# Side-chain edits in a minibinder against a zinc-ribbon 15 domain protein

The target was a zinc-ribbon 15 domain-containing protein from Microbacteriaceae, possibly a single domain of it: MIIFGTKGTSALLGVLFFVCRVCGNEAAQRLVKHRRWFTLFFIPVIPYSTKHVYTCAYCGAGTELDAEAAGRFQADAEHAAATRGGPQQQG

The starting design was a 94-residue minibinder: SPQKKYLGVAEAAAGAFQGVLNDINKDPPKSKEEREEQLRILNFFIGLIKMFIRGFRMIIKTAKSKKIRARAERNLRIHQELLAKYLAKRAELQ

Predicted starting complex, target first:
Amino acid sequence: MIIFGTKGTSALLGVLFFVCRVCGNEAAQRLVKHRRWFTLFFIPVIPYSTKHVYTCAYCGAGTELDAEAAGRFQADAEHAAATRGGPQQQG
Amino acid sequence: SPQKKYLGVAEAAAGAFQGVLNDINKDPPKSKEEREEQLRILNFFIGLIKMFIRGFRMIIKTAKSKKIRARAERNLRIHQELLAKYLAKRAELQ
């Protein structure tokens, strides 16, 4: 019986298009929030690690952002999505 | 037996405690807010490890089985080592 554990979760926060600093191609940069959780009865109860990393869709290079920069990236991505007229999820 | 069940739970918890510490060590705080959050997390786990240690000491004093007592002594050493690592990490961040 395993009552204690750890698990990882990932959530896409946004996508921006800009020139990748590693490969030089203009490509999608996908910002993902990675969290590690302490689990109790397989339920994530305490987030003990959070990282924000964007990756280049062309070359795969990852760049870590702090929470403030990740928030700005996300806001910019939401604005870019709204100007494209793309549908938002409900609510 | 209740003592055997406690020791099994504690052994499973030890793996998770080591995993949490490993992940914290890989993720140095980037701000004062992150440092304070890591300190809160460390204090929570320090409390849990200390609780388990109290239980091992009780089992060592009361167990009728040499096998159960030896298992509790082993768990005590493992959790004392974990506690020392957690306390050292807390001191580093303070």

The site lay mostly on the target's strands, where Phe4, Phe38, Ile46 and Tyr48 offered a largely hydrophobic surface, accompanied by the charged Arg36, Lys51 and Glu64. The binder met it with helix 1, helix 2 and the loop between them.

None of these binders was made or assayed, so all structures and binding effects are computed predictions. Each design added one edit to the working design, meaning the best one so far, and was compared with it.

## Phe44Met

Phe44, on binder helix 2, rested against target Ile46. Replacing it with methionine left predicted affinity about the same, and the edit was not kept. Met44 only grazed Ile46, which suggests that close packing at this spot contributed little.

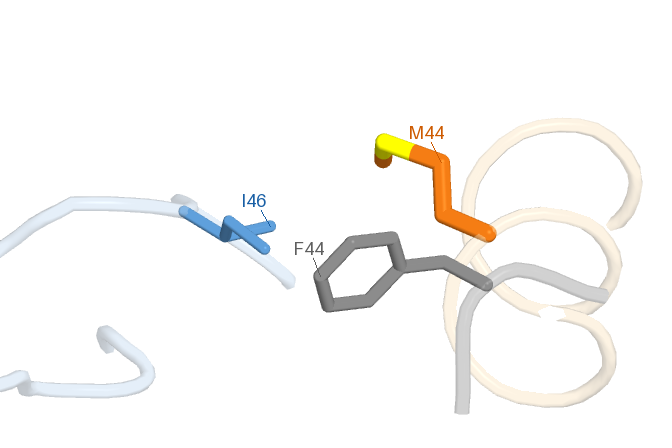
Phe44Met beside target Ile46, with the old side chain in gray, the new one in orange and the target in blue. In every panel, a dashed line is a polar contact in that particular model; only those that persist from model to model count as bonds in the text.

## Phe52Ala

Farther along helix 2, binder Phe52 made glancing contact with target Phe4. The design with alanine there came out level in the prediction, so phenylalanine stayed. Ala52 had no lasting contact with the target, and the ring had probably been too peripheral for its loss to matter.

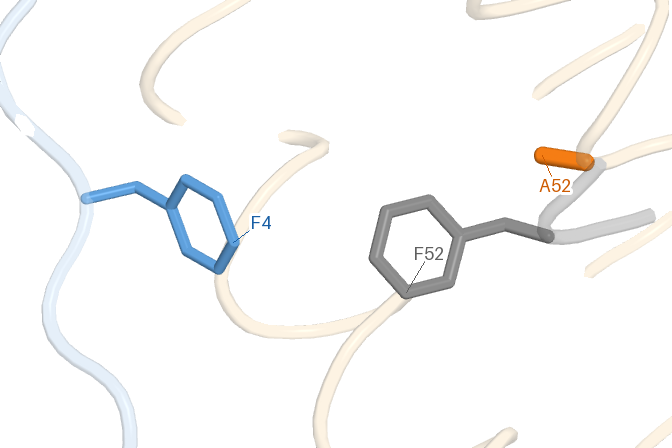
Phe52Ala shown with target Phe4.

## Ala16Glu

Ala16, on binder helix 1, nestled against target Phe4, Gly5 and Phe38. Glutamate in its place was predicted to impair binding and was dropped. The variant could not be placed reliably on the target, but a likely reason is that a long, charged side chain had neither room nor a partner beside those rings.

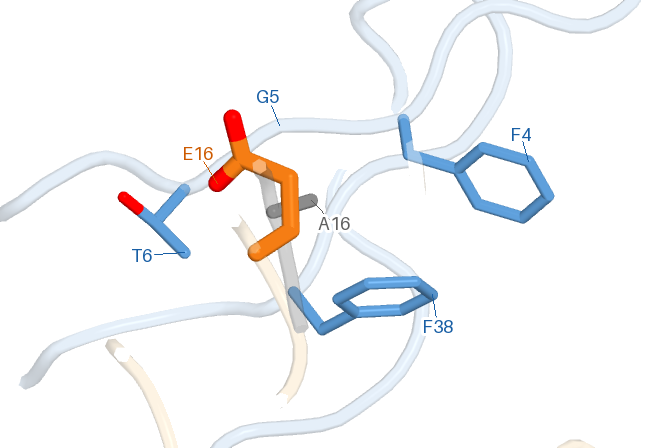
Ala16Glu with target Phe4, Gly5, Thr6 and Phe38.

## Asp23Tyr

This edit put tyrosine at Asp23 on binder helix 1. The aspartate formed a salt bridge with target Arg36 and both touched and hydrogen-bonded to target Tyr48. Predicted affinity was lower, so Asp23 remained. No dependable bound structure emerged. Tyrosine lacks the charge to form that salt bridge, and its much longer reach probably spoiled the hydrogen bond too.

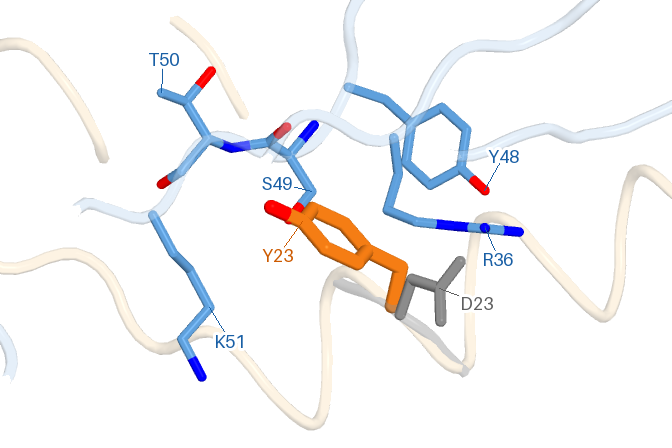
Asp23Tyr laid onto the earlier design's pose, with target Arg36, Tyr48, Ser49, Thr50 and Lys51.

## Ala16Leu

Binder Ala16, with its methyl group against target Phe4, Gly5 and Phe38, was next changed to leucine. This design came out behind in the prediction and was set aside, with its placement on the target uncertain. Since a hydrophobic replacement had suffered along with a charged one, size was the likely common problem. Glycine has no side chain, so a helix can approach closely at target Gly5 if its own residue is small.

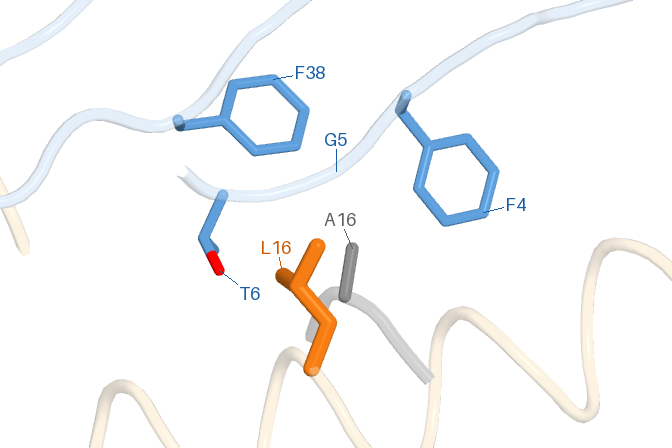
Ala16Leu near target Phe4, Gly5, Thr6 and Phe38.

## Phe45Asp

Phe45, on binder helix 2, lay against target Phe38. Changing it to aspartate was expected to reduce affinity greatly, and the working design stood. The model gave no trustworthy arrangement of the complex. The edit presumably removed aromatic packing while putting a charge where shedding water would be costly, and it may also have destabilized the binder's own fold.

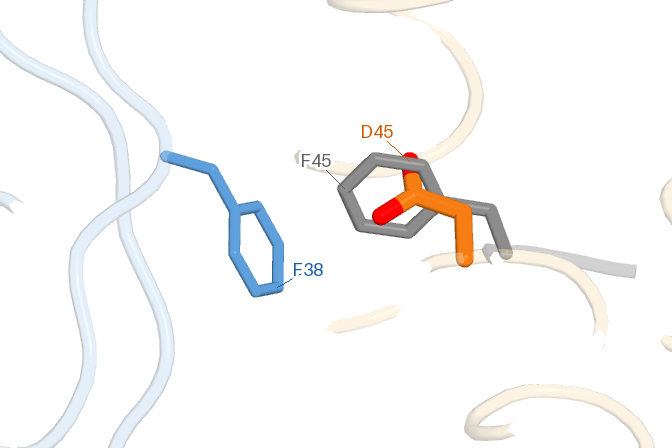
Phe45Asp beside target Phe38.

## Val20Asn

Val20, on binder helix 1, contacted the ring of target Tyr48. With asparagine there, predicted affinity was lower, and valine was retained. The new contacts could not be established. The two residues are fairly close in size, so polarity was the probable cause: an amide needs hydrogen-bond partners that a ring face supplies poorly.

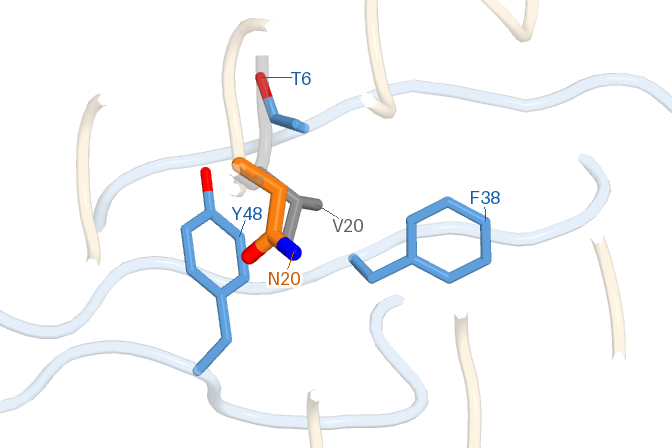
Val20Asn with target Thr6, Phe38 and Tyr48.

## Ala12Asn

Ala12, on binder helix 1, had no consistent contact with the target. The design carrying asparagine there came out far ahead in the prediction and became the working design.

Asn12 hydrogen-bonded to the backbone of target Ile3 and Phe4 and also leaned against Phe4. A side-chain amide can both donate and accept hydrogen bonds, which suits it to exposed backbone at the start of a strand. The gain plausibly came from turning an idle position into an anchor for the target's N-terminal segment.

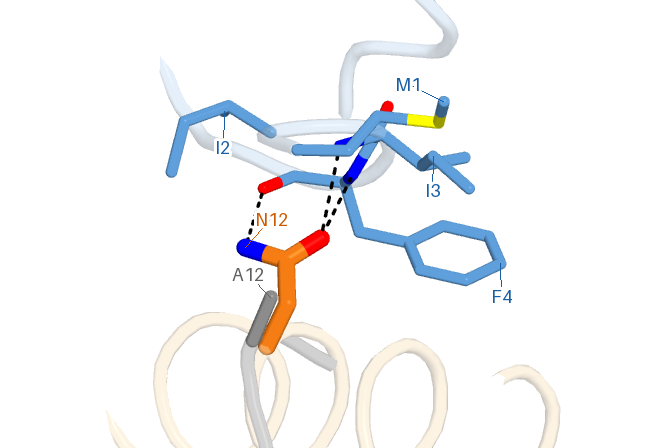
Ala12Asn alongside target Met1, Ile2, Ile3 and Phe4.

## Lys30Leu

Lys30, in the binder's loop, lay against target Glu64 and formed a salt bridge with it. Leucine made no appreciable difference to predicted binding and was not adopted. Leu30 still touched Glu64 without the charge pairing, and binder Asn12 lost its hydrogen bond to target Ile3. Neither interaction seemed essential. Salt bridges near solvent often yield little because water already stabilizes the separate charges.

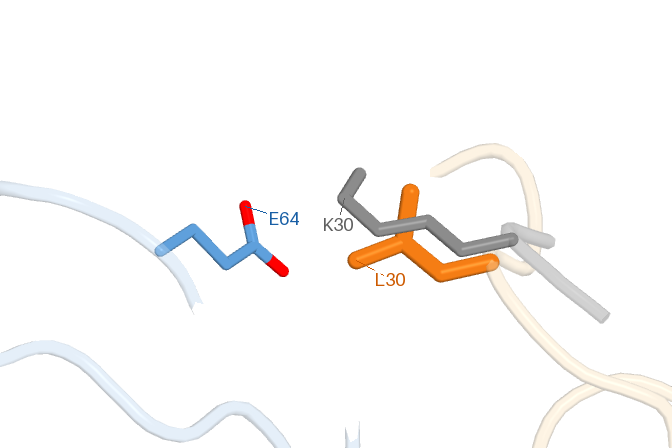
Lys30Leu next to target Glu64.

## Phe45Arg

Here arginine replaced binder Phe45, the helix 2 partner of target Phe38. The edit was predicted to impair binding severely, so Phe45 stayed. No reliable complex was obtained. With charges of either sign faring badly, the simplest reading was that this position needed a nonpolar group, although neither edit showed whether it had to be aromatic.

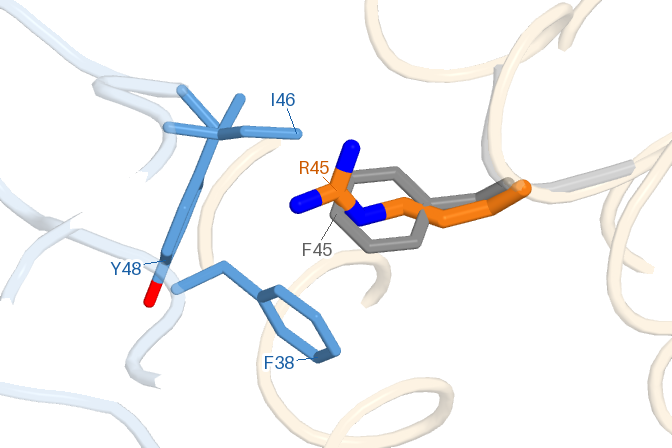
Phe45Arg laid onto the earlier design's pose, with target Phe38, Ile46 and Tyr48.

## Val9Ser

Val9, early in binder helix 1, sat against target Ile3 and Phe4. Serine there was expected to enhance affinity, and it joined Asn12 in the working design.

Ser9 contacted target Ile2 and hydrogen-bonded to its backbone. Elsewhere, binder Leu48 came into contact with target Phe38, while Asn12 gave up its hydrogen bond to target Ile3. A small hydroxyl-bearing residue probably suited the exposed backbone of this target loop better than valine did, though the added packing may have contributed.

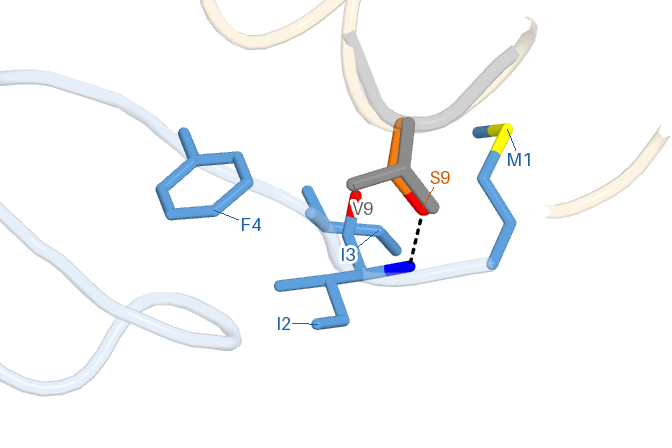
Val9Ser with target Met1, Ile2, Ile3 and Phe4.

## Asn12Gln

Binder Asn12 now touched target Ile3 and Phe4 and hydrogen-bonded to the Phe4 backbone. Lengthening it to glutamine gave lower predicted affinity, so asparagine was kept. Gln12 made the same contacts, but binder Ser9 no longer rested against target Ile2. The extra methylene may have preserved the local hydrogen bond at the cost of the neighboring fit.

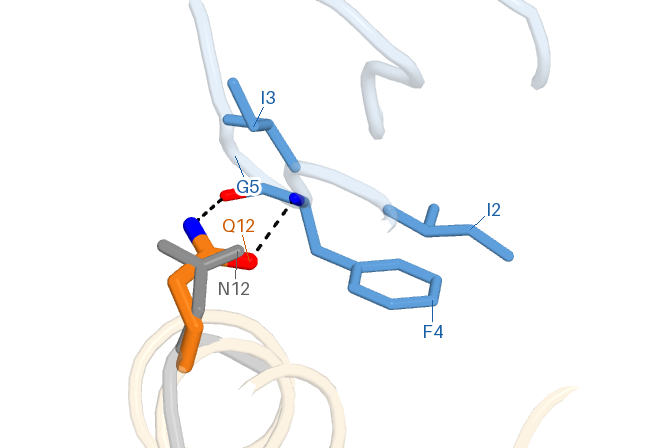
Asn12Gln beside target Ile2, Ile3, Phe4 and Gly5.

## Ile41Ala

Ile41, on binder helix 2, pressed against target Tyr48. Trimming it to alanine was predicted to improve binding, and the edit was carried forward.

Ala41 still touched Tyr48, and binder Ile24 now reached that ring too. Binder Asp27 gained a hydrogen bond to target Ser49, and binder Glu37 formed a salt bridge with target Arg35. Isoleucine had probably acted as a spacer, making its own contact while holding the surrounding surfaces apart.

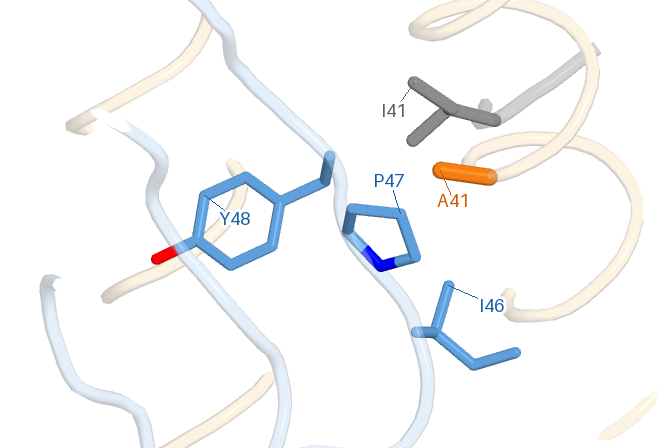
Ile41Ala with target Ile46, Pro47 and Tyr48.

## Ala13Leu

Ala13, on binder helix 1, touched target Phe4. The leucine design came out about even in the prediction, leaving alanine in place.

Leu13 reached target Phe38 as well as Phe4. Binder Gln38 gained a hydrogen bond to the backbone of target Tyr48, and binder Phe45 also met that tyrosine. In exchange, binder Ala16 lost contact with Phe38, Asp27 its bond to target Ser49, and Glu37 its packing against Tyr48, while binder Lys30 drew near the like-charged target Lys51. The gains and losses apparently cancelled.

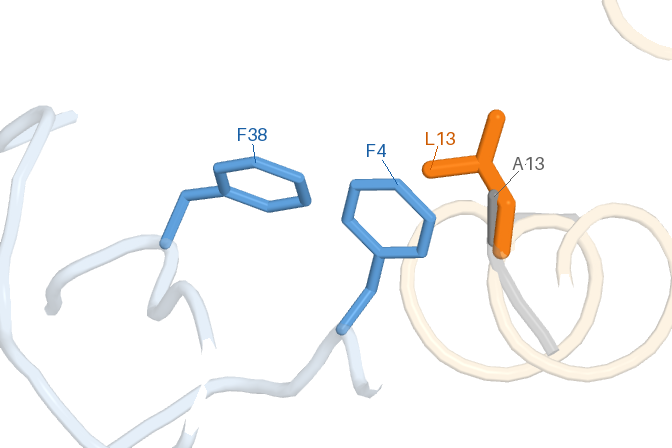
Ala13Leu near target Phe4 and Phe38.

## Val20Trp

Binder Val20, still resting on target Tyr48, was changed to tryptophan. Predicted affinity was much lower, and the edit was discarded. Trp20 maintained contact with Tyr48, but binder Ser9 lost its packing against target Ile2, as did Asn12 against Ile3 and Phe4. The bulky indole likely levered the early part of helix 1 away from the target.

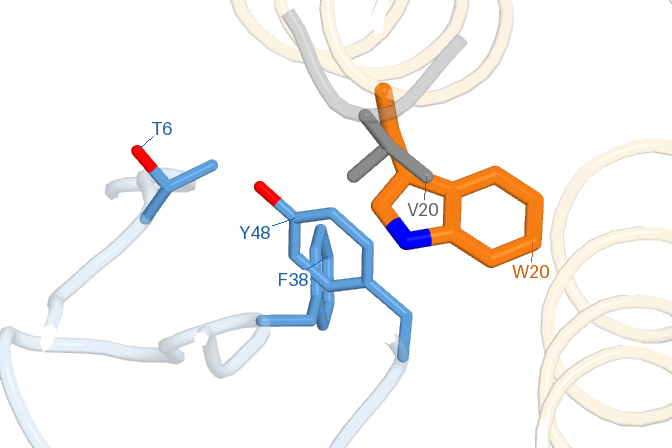
Val20Trp shown with target Thr6, Phe38 and Tyr48.

## Ala41Met

Methionine replaced binder Ala41, whose methyl group touched target Tyr48. This design came out behind in the prediction, so alanine remained. Met41 also contacted Tyr48, but the interactions that had arrived with alanine disappeared: binder Ile24 with target Tyr48, Asp27 with Ser49, and Glu37 with Arg35. Both branched isoleucine and flexible methionine trailed alanine, which pointed to bulk as the obstacle.

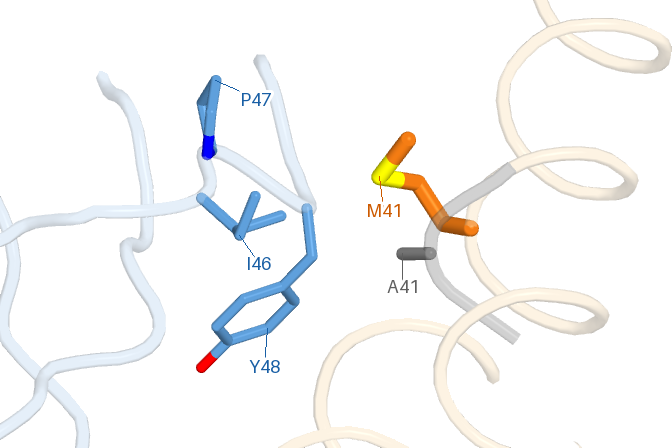
Ala41Met beside target Ile46, Pro47 and Tyr48.

## Val9Ser, Ala12Asn and Ile41Ala together

The best design in the series carried these three edits: SPQKKYLGSAENAAGAFQGVLNDINKDPPKSKEEREEQLRALNFFIGLIKMFIRGFRMIIKTAKSKKIRARAERNLRIHQELLAKYLAKRAELQ

It came out far ahead of the starting design in the prediction, and its interface was modelled with confidence.

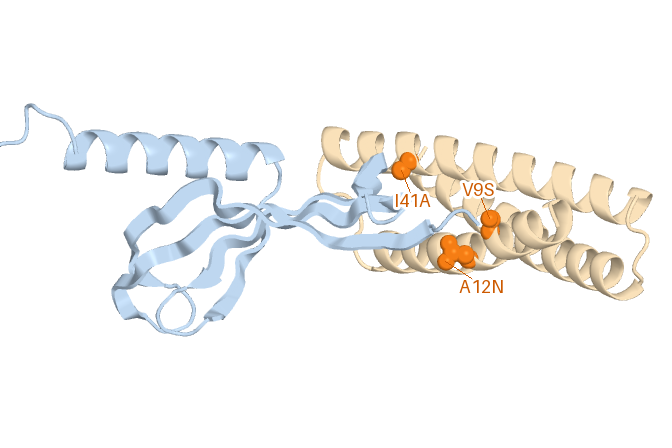
The whole final complex, with the target in pale blue, the binder in pale orange and the side chains that differ from the start as orange spheres.

## What this target wants from a binder

Along the target's N-terminal backbone, the predictions favored short polar side chains: serine at binder position 9 for target Ile2, and especially asparagine at 12 for target Phe4. Even the slightly longer glutamine at 12 was less suitable.

Over the aromatic surface, they favored nonpolar residues of matching size. That meant alanine at binder position 16 against target Phe4, Gly5 and Phe38, phenylalanine at 45 against Phe38, and valine at 20 with alanine at 41 against Tyr48. Aspartate at binder position 23, paired with target Arg36 and Tyr48, was preferred to tyrosine. Binder Asp27 and Glu37 added polar contacts in the model, but neither was edited to test its worth.

Binder positions 13, 30, 44 and 52 each tolerated the one replacement tried. The predictions argued against extra bulk at 16, 20 or 41, charge at 16 or 45, and a polar amide at 20.